# Mutating a minibinder against ribonuclease P protein component 4

The surface covered by the binder on ribonuclease P protein component 4 was largely helical. Leucine, valine and isoleucine side chains lay among arginines and lysines, with an acidic patch toward one end. The 91-residue minibinder laid its first and third helices across this face.

Target sequence: MSQKTIAWDRIVQLNKKAGEFKSDSELSTNCLKVMENIASRLDITLTKEIKRSYCKSCKTIYGNCRVRLRKGIVTVTCGNCGDIRRLPYVKSTKLRNEKN

Starting binder sequence: DQEEEEEELEILKEIYEEELELLIKVFRKIAKEFPSFASEIKEIISIIQRFLKKLRESDDEDLFPEADKLLDEAWKVLEEIERLIEEEEKQ

Modelled complex:
Amino acid sequence: MSQKTIAWDRIVQLNKKAGEFKSDSELSTNCLKVMENIASRLDITLTKEIKRSYCKSCKTIYGNCRVRLRKGIVTVTCGNCGDIRRLPYVKSTKLRNEKN
Amino acid sequence: DQEEEEEELEILKEIYEEELELLIKVFRKIAKEFPSFASEIKEIISIIQRFLKKLRESDDEDLFPEADKLLDEAWKVLEEIERLIEEEEKQ
Repeated sequence: MSQKTIAWDRIVQLNKKAGEFKSDSELSTNCLKVMENIASRLDITLTKEIKRSYCKSCKTIYGNCRVRLRKGIVTVTCGNCGDIRRLPYVKSTKLRNEKN
Repeated sequence: DQEEEEEELEILKEIYEEELELLIKVFRKIAKEFPSFASEIKEIISIIQRFLKKLRESDDEDLFPEADKLLDEAWKVLEEIERLIEEEEKQ
């Protein structure tokens, strides 16, 4: 197997495990940090799906976050550190609009 | 090409070492929180530690497929332990 194929397998596994450790933020954050290091060392660009799964500011999986939709823009506020991420809303329901 | 390939192999070795060390930390935390699994976890940590020593002391590229397999198996064992913990808590 190629080095990048092996690295992608490790990245996907670490992202999955980070999601499973939501209640233990220390373990989840450690998984995400190792994942990012692998990507950085091999110059791998993480997918949008992986990048959107966690807060880059505090390295936690989005589980308790505020989601707002206004003027075609989805705003996601991290429940752990308060960081705000803005995503264009085109036609997907990837981010749930659960609050007014 | 050959200098670039040697650098890539060293990076891959470091990647495997880092993830194996992460698994040791995860297993240790679980063993502290759930002592009923401590014996099984101690055995798994021992296997990982012996492999890490082998990986650090050798330039054998044949260890990389073994590291990949060990990582996959260790994560599967962790998943099984987490499932058993969840079942024990339901009882």

All structures and binding outcomes here were computed, and none was checked by experiment. Each variant was compared with the parent sequence, the best design up to that point.

## E8H, V26W and L71D

Together, E8H, V26W and L71D left predicted binding about the same. In the binder's first helix, His8 lay against target Ser2 and Gln3 but lacked the hydrogen bond from Glu8 to the Gln3 backbone. Trp26 reached target Asp24, Glu26 and Leu27, where valine had only grazed the surface. In the third helix, Asp71 replaced packing against target Arg10 with a salt bridge. Gains and losses may have cancelled, and the parent sequence stood.

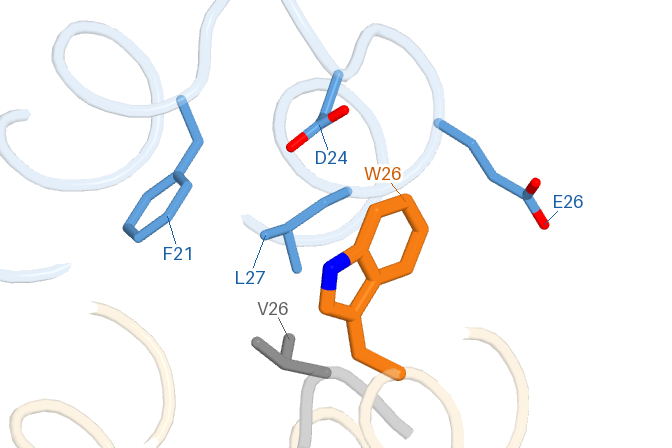
V26W beside target Phe21, Asp24, Glu26 and Leu27, with the old side chain gray, the new one orange and target residues blue. These views use one predicted model apiece and draw its polar contacts as dashes; some don't hold up in repeat predictions, and the text doesn't count them.

## E8D, E18V and V26I

In the variant carrying E8D, E18V and V26I, the predicted interaction was weakened, and no reliable binding arrangement emerged. Binder Glu18 had rested on target Val34 and hydrogen-bonded to Asn37, a bond that valine's side chain cannot make. The shorter Asp8 or larger Ile26 could also have contributed. All were discarded.

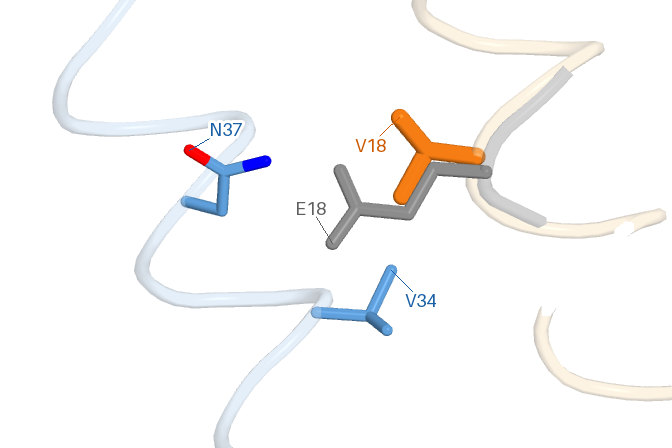
E18V with target Val34 and Asn37.

## D68S

With D68S present, the binder's hold was expected to tighten. Asp68, in the third helix, had formed a salt bridge with target Arg10, whereas serine made no lasting contact. Binder Leu78 meanwhile gained packing against target Phe21. Because binder Glu19 and Asp72 also paired with Arg10, the lost bridge may have been redundant, though the contacts did not fully explain the improvement. D68S entered the parent sequence.

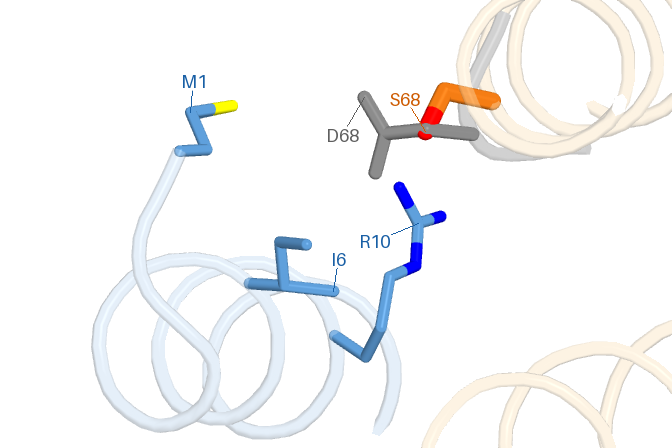
D68S with target Met1, Ile6 and Arg10.

## L71H

Calculation gave much weaker binding for L71H, which was dropped. Binder Leu71 had packed against target Arg10, and with histidine the complex could not be modelled confidently. Aspartate had been tolerated here alongside other mutations, so polarity alone was an unlikely cause. Perhaps the rigid ring offered neither leucine's fit nor aspartate's complementary charge.

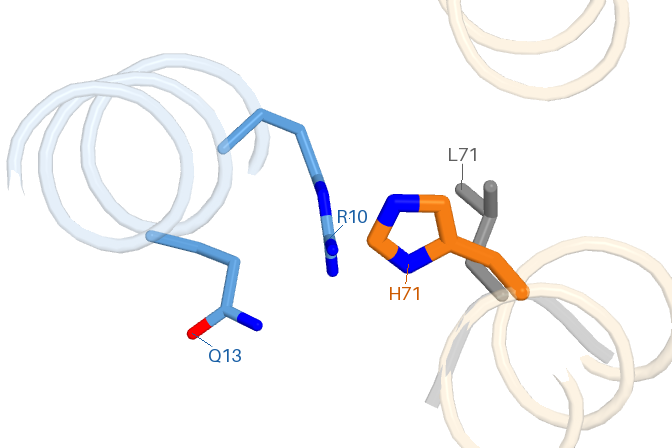
L71H near target Arg10 and Gln13, with the variant superimposed on the earlier design's pose.

## E19P

In the E19P variant, the predicted interaction was greatly weakened and the binder's placement became uncertain. Glu19, in the first helix, had packed against target Arg10 and Leu14 and formed a salt bridge with the arginine. Proline removed the charge and, lacking a backbone amide hydrogen, may also have disturbed the helix. It was not kept.

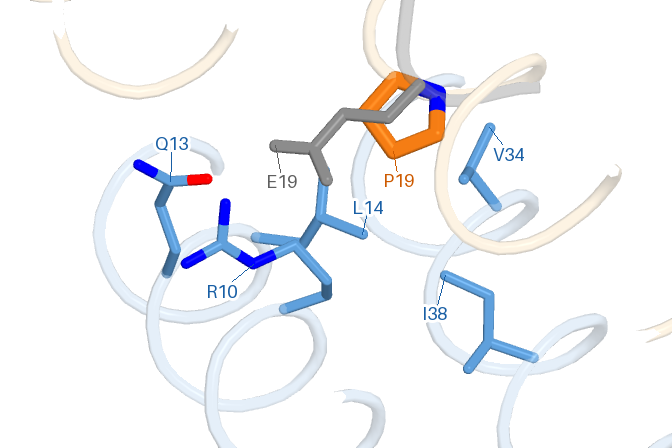
E19P among target Arg10, Gln13, Leu14, Val34 and Ile38.

## E14D

The binder's hold was expected to stay about the same with E14D. Like the glutamate before it in the first helix, Asp14 formed a salt bridge with target Arg41, and it also packed against that residue. The long, flexible arginine could apparently reach either acid. The parent sequence retained glutamate.

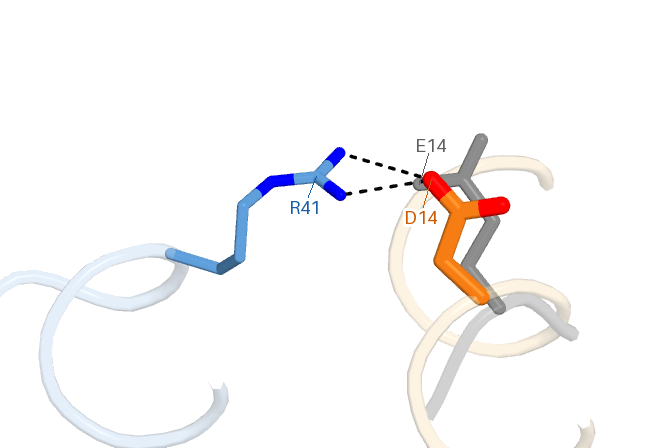
E14D opposite target Arg41.

## I15G

The computed result for I15G was weaker binding, and the variant was set aside. Ile15, in the first helix, had packed against target Ile38 and Leu42. Glycine left no side chain to cover this nonpolar patch, and no dependable pose was found. The packing seemed to matter in this particular parent sequence.

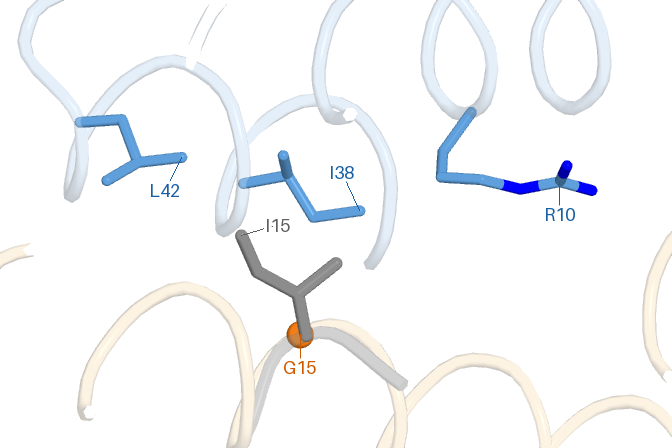
I15G facing target Arg10, Ile38 and Leu42.

## E19M

In the E19M variant, the modelled interaction was far weaker, with no convincing pose. Methionine suits helices and could in principle pack against target Leu14, but it cannot form a salt bridge with Arg10. Taken with the proline result, this suggested that the charge of binder Glu19 was important. Glutamate stayed.

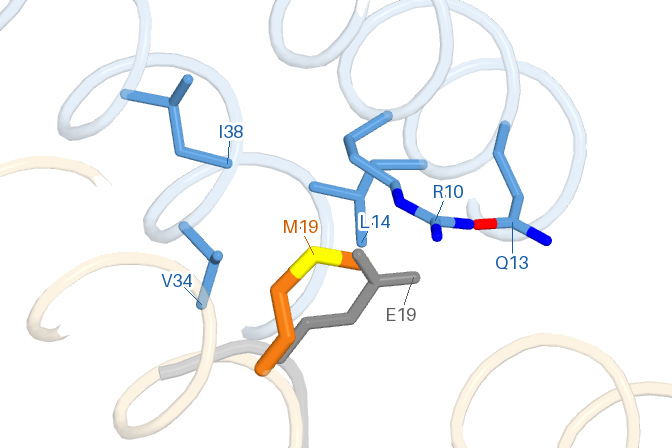
E19M among target Arg10, Gln13, Leu14, Val34 and Ile38.

## L22Y

With L22Y, the binder's hold was predicted to loosen sharply. Leu22, in the first helix, had nestled against target Asn30, Cys31 and Val34, whereas the tyrosine variant could not be placed with confidence. A large ring tipped with a hydroxyl probably fitted this site poorly, and leucine was retained.

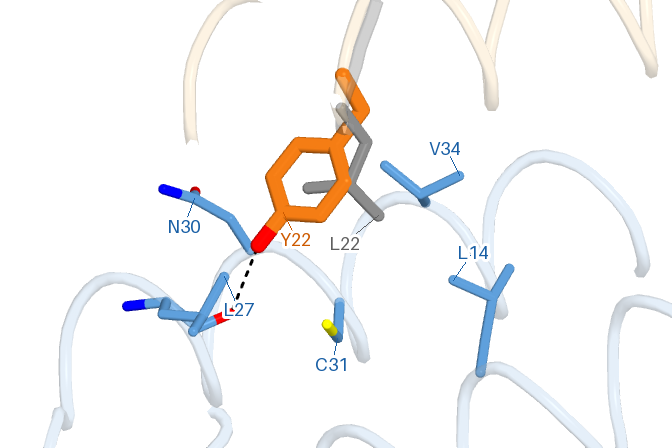
L22Y with target Leu14, Leu27, Asn30, Cys31 and Val34.

## L22K

Much weaker binding was computed for L22K, which was also rejected. No trustworthy arrangement replaced the packing of binder Leu22 on target Asn30, Cys31 and Val34. Lysine lacks leucine's branched shape, and burying its charge at a largely nonpolar site would presumably have been costly.

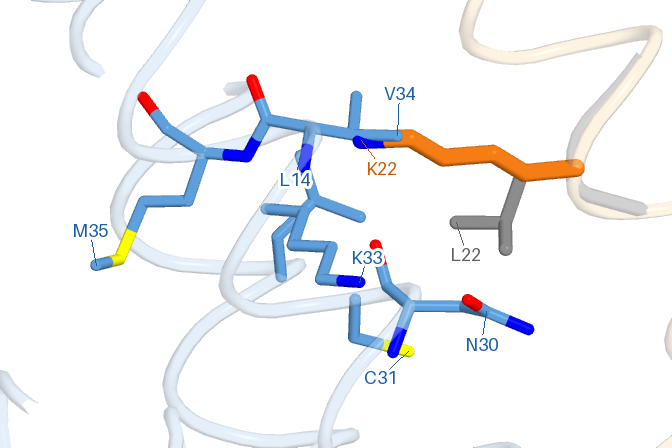
L22K near target Asn30, Cys31, Lys33 and Val34, overlaid on the earlier design's pose.

## L22I

In the L22I variant, the predicted interaction was weakened, though less than with tyrosine or lysine, and the pose was again uncertain. Isoleucine matches leucine in size and hydrophobicity but branches nearer the backbone. The site around target Cys31 and Val34 therefore seemed to select for shape as well as nonpolar character. Binder Leu22 remained.

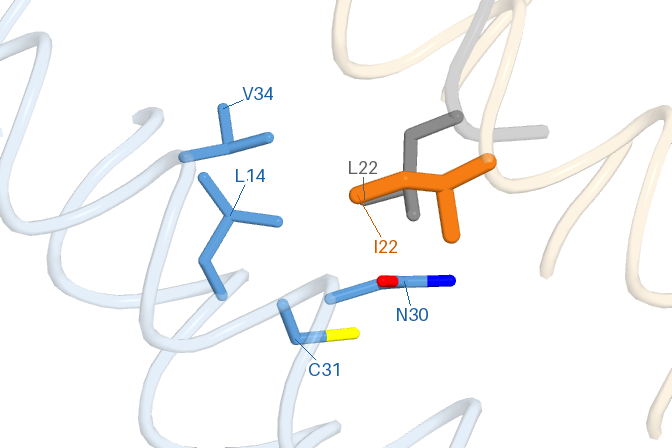
L22I with target Leu14, Asn30, Cys31 and Val34.

## L12F

With L12F, the binder's hold was expected to change little. Phe12, in the first helix, kept leucine's packing on target Gln3 and Ile6 and extended to Leu42, while binder Glu8 lost its hydrogen bond to the Gln3 backbone. There appeared to be room for a ring but no net benefit, so the parent sequence was unchanged.

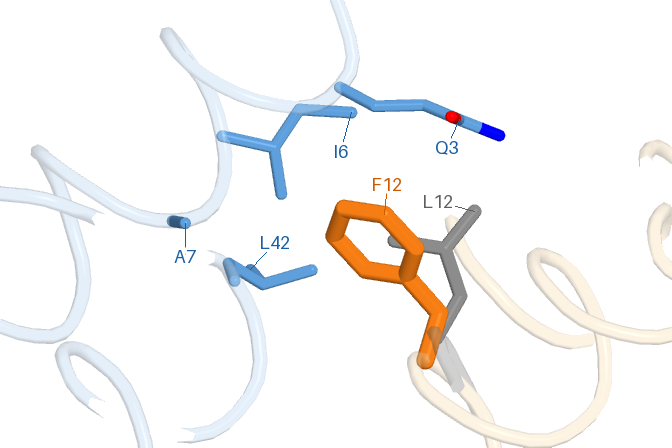
L12F with target Gln3, Ile6, Ala7 and Leu42.

## L12P, E19S and L22H

Far weaker binding was computed for L12P, E19S and L22H together, and the variant, which had no credible pose, was discarded. Proline replaced a helical leucine that had packed on target Gln3 and Ile6, serine removed the charge facing Arg10, and histidine put a polar ring where leucine had met Cys31 and Val34. Each was a plausible liability, but their effects could not be separated.

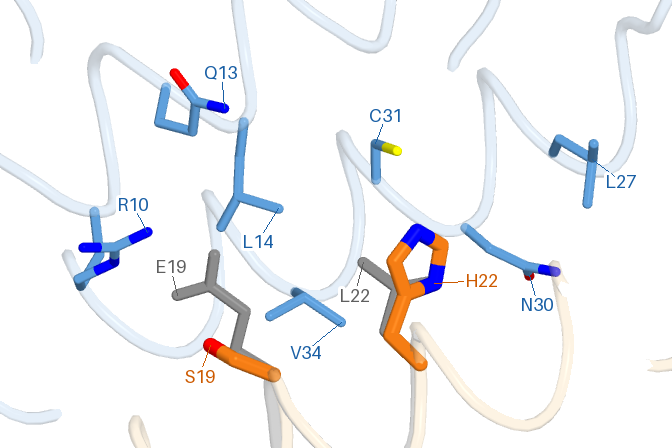
L22H and E19S near target Arg10, Leu14, Cys31 and Val34, superimposed on the earlier design's pose.

## K29R

In the K29R variant, the predicted interaction was greatly strengthened. Arg29, in the first helix, kept lysine's salt bridges to target Asp24 and Glu26 but no longer packed on Asp24 or Leu27. Its broad guanidinium group may have engaged the acids more effectively.

Contacts shifted elsewhere too. Binder Trp75 left target Gln13 and gained Leu27 and Cys31, while binder Glu82 met target Phe21. A likely repulsion between binder Glu33 and target Asp24 disappeared, as did the salt bridge from binder Glu79 to target Lys17. K29R joined D68S in the parent sequence.

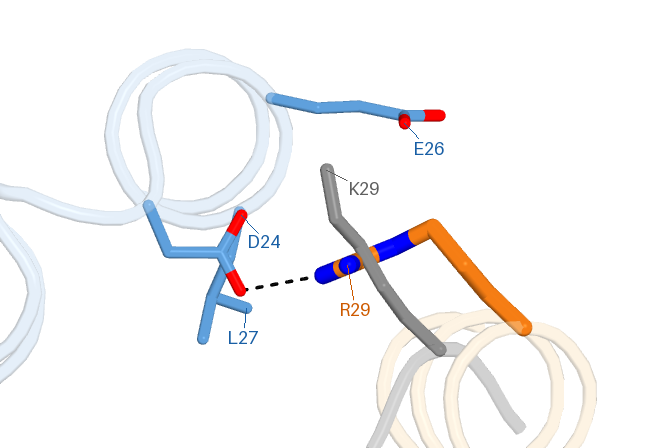
K29R with target Asp24, Glu26 and Leu27.

## I15G, V26T and E79K

With I15G, V26T and E79K combined, the binder's hold was expected to tighten, and all were carried forward. Gly15 only brushed the target, giving up isoleucine's packing on Ile38, while Thr26 rested on target Leu27 as valine had. In the third helix, Lys79 kept the contact with target Phe21 and replaced a like-charge encounter with Glu20 by a hydrogen bond to that residue's backbone. Binder Glu8, Leu9 and Ile11 gained packing on target Leu42, Gln3 and Arg41, respectively.

Relief of repulsion was a plausible benefit, but no variant isolated it. Since I15G alone had been unfavorable in an earlier parent sequence, its effect may have depended on the surrounding mutations, or been outweighed by them.

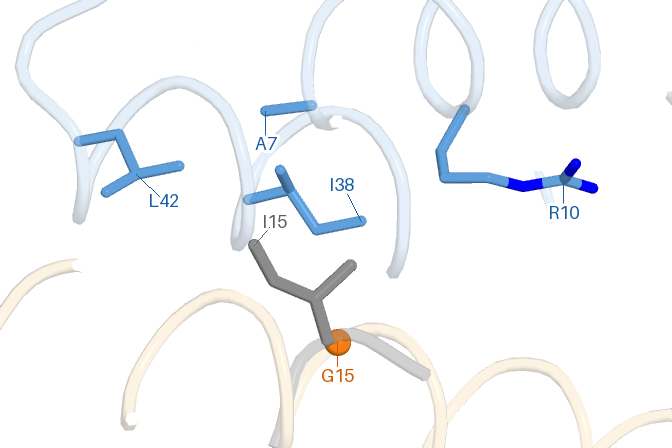
I15G with target Ala7, Arg10, Ile38 and Leu42.

## W75F

Binding was computed to be essentially unaltered by W75F. The smaller ring, in the third helix, still packed against target Lys17, Phe21 and Cys31 but lost Leu27. Binder Glu5 gained a hydrogen bond to the target Gln3 backbone, and binder Leu12 reached target Leu42. Either aromatic residue seemed adequate, and tryptophan stayed.

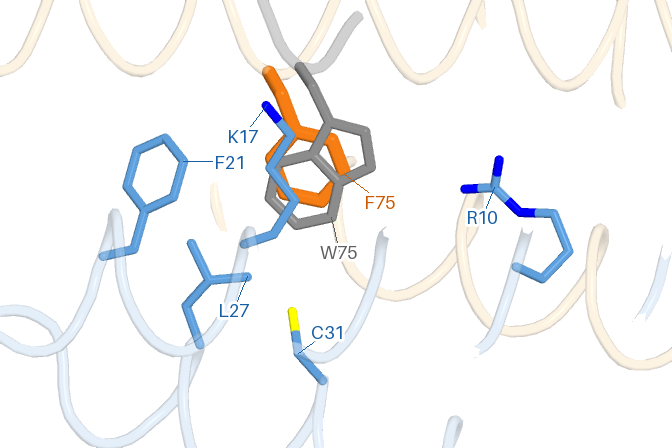
W75F with target Arg10, Lys17, Phe21, Leu27 and Cys31.

## What the predictions favored at this surface

The best design carried I15G, V26T, K29R, D68S and E79K. Its interface was modelled with confidence, and its predicted binding was far better than that of the starting design.

Final binder sequence: DQEEEEEELEILKEGYEEELELLIKTFRRIAKEFPSFASEIKEIISIIQRFLKKLRESDDEDLFPEASKLLDEAWKVLKEIERLIEEEEKQ

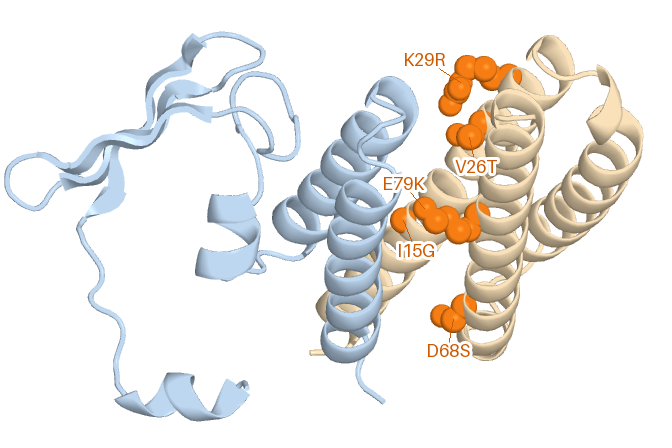
The final complex, with the target pale blue, the binder pale orange and side chains that differ from the start as orange spheres.

The predictions favored a nonpolar center flanked by complementary charges. Binder position 22 needed leucine, against target Leu27, Asn30 and Cys31. Position 75 accepted tryptophan or phenylalanine beside target Phe21, and position 12 accepted leucine or phenylalanine near target Ile6.

Target Arg10 was best met by binder Glu19, accompanied by Leu71 and Asp72, while serine was preferable to another acid at position 68. Either acid at binder position 14 served target Arg41, and binder Glu18 supplied a hydrogen bond to target Asn37. Target Asp24 and Glu26 strongly favored arginine over lysine at binder position 29. Lysine at position 79 suited target Glu20, although it was tested only in combination.

The changes to avoid, by these predictions, were removing the charge of binder Glu19, replacing Leu22 even with its isomer, placing histidine at position 71 and, probably, putting proline in the first helix. Glycine at position 15 was supported only in the company of the other retained mutations.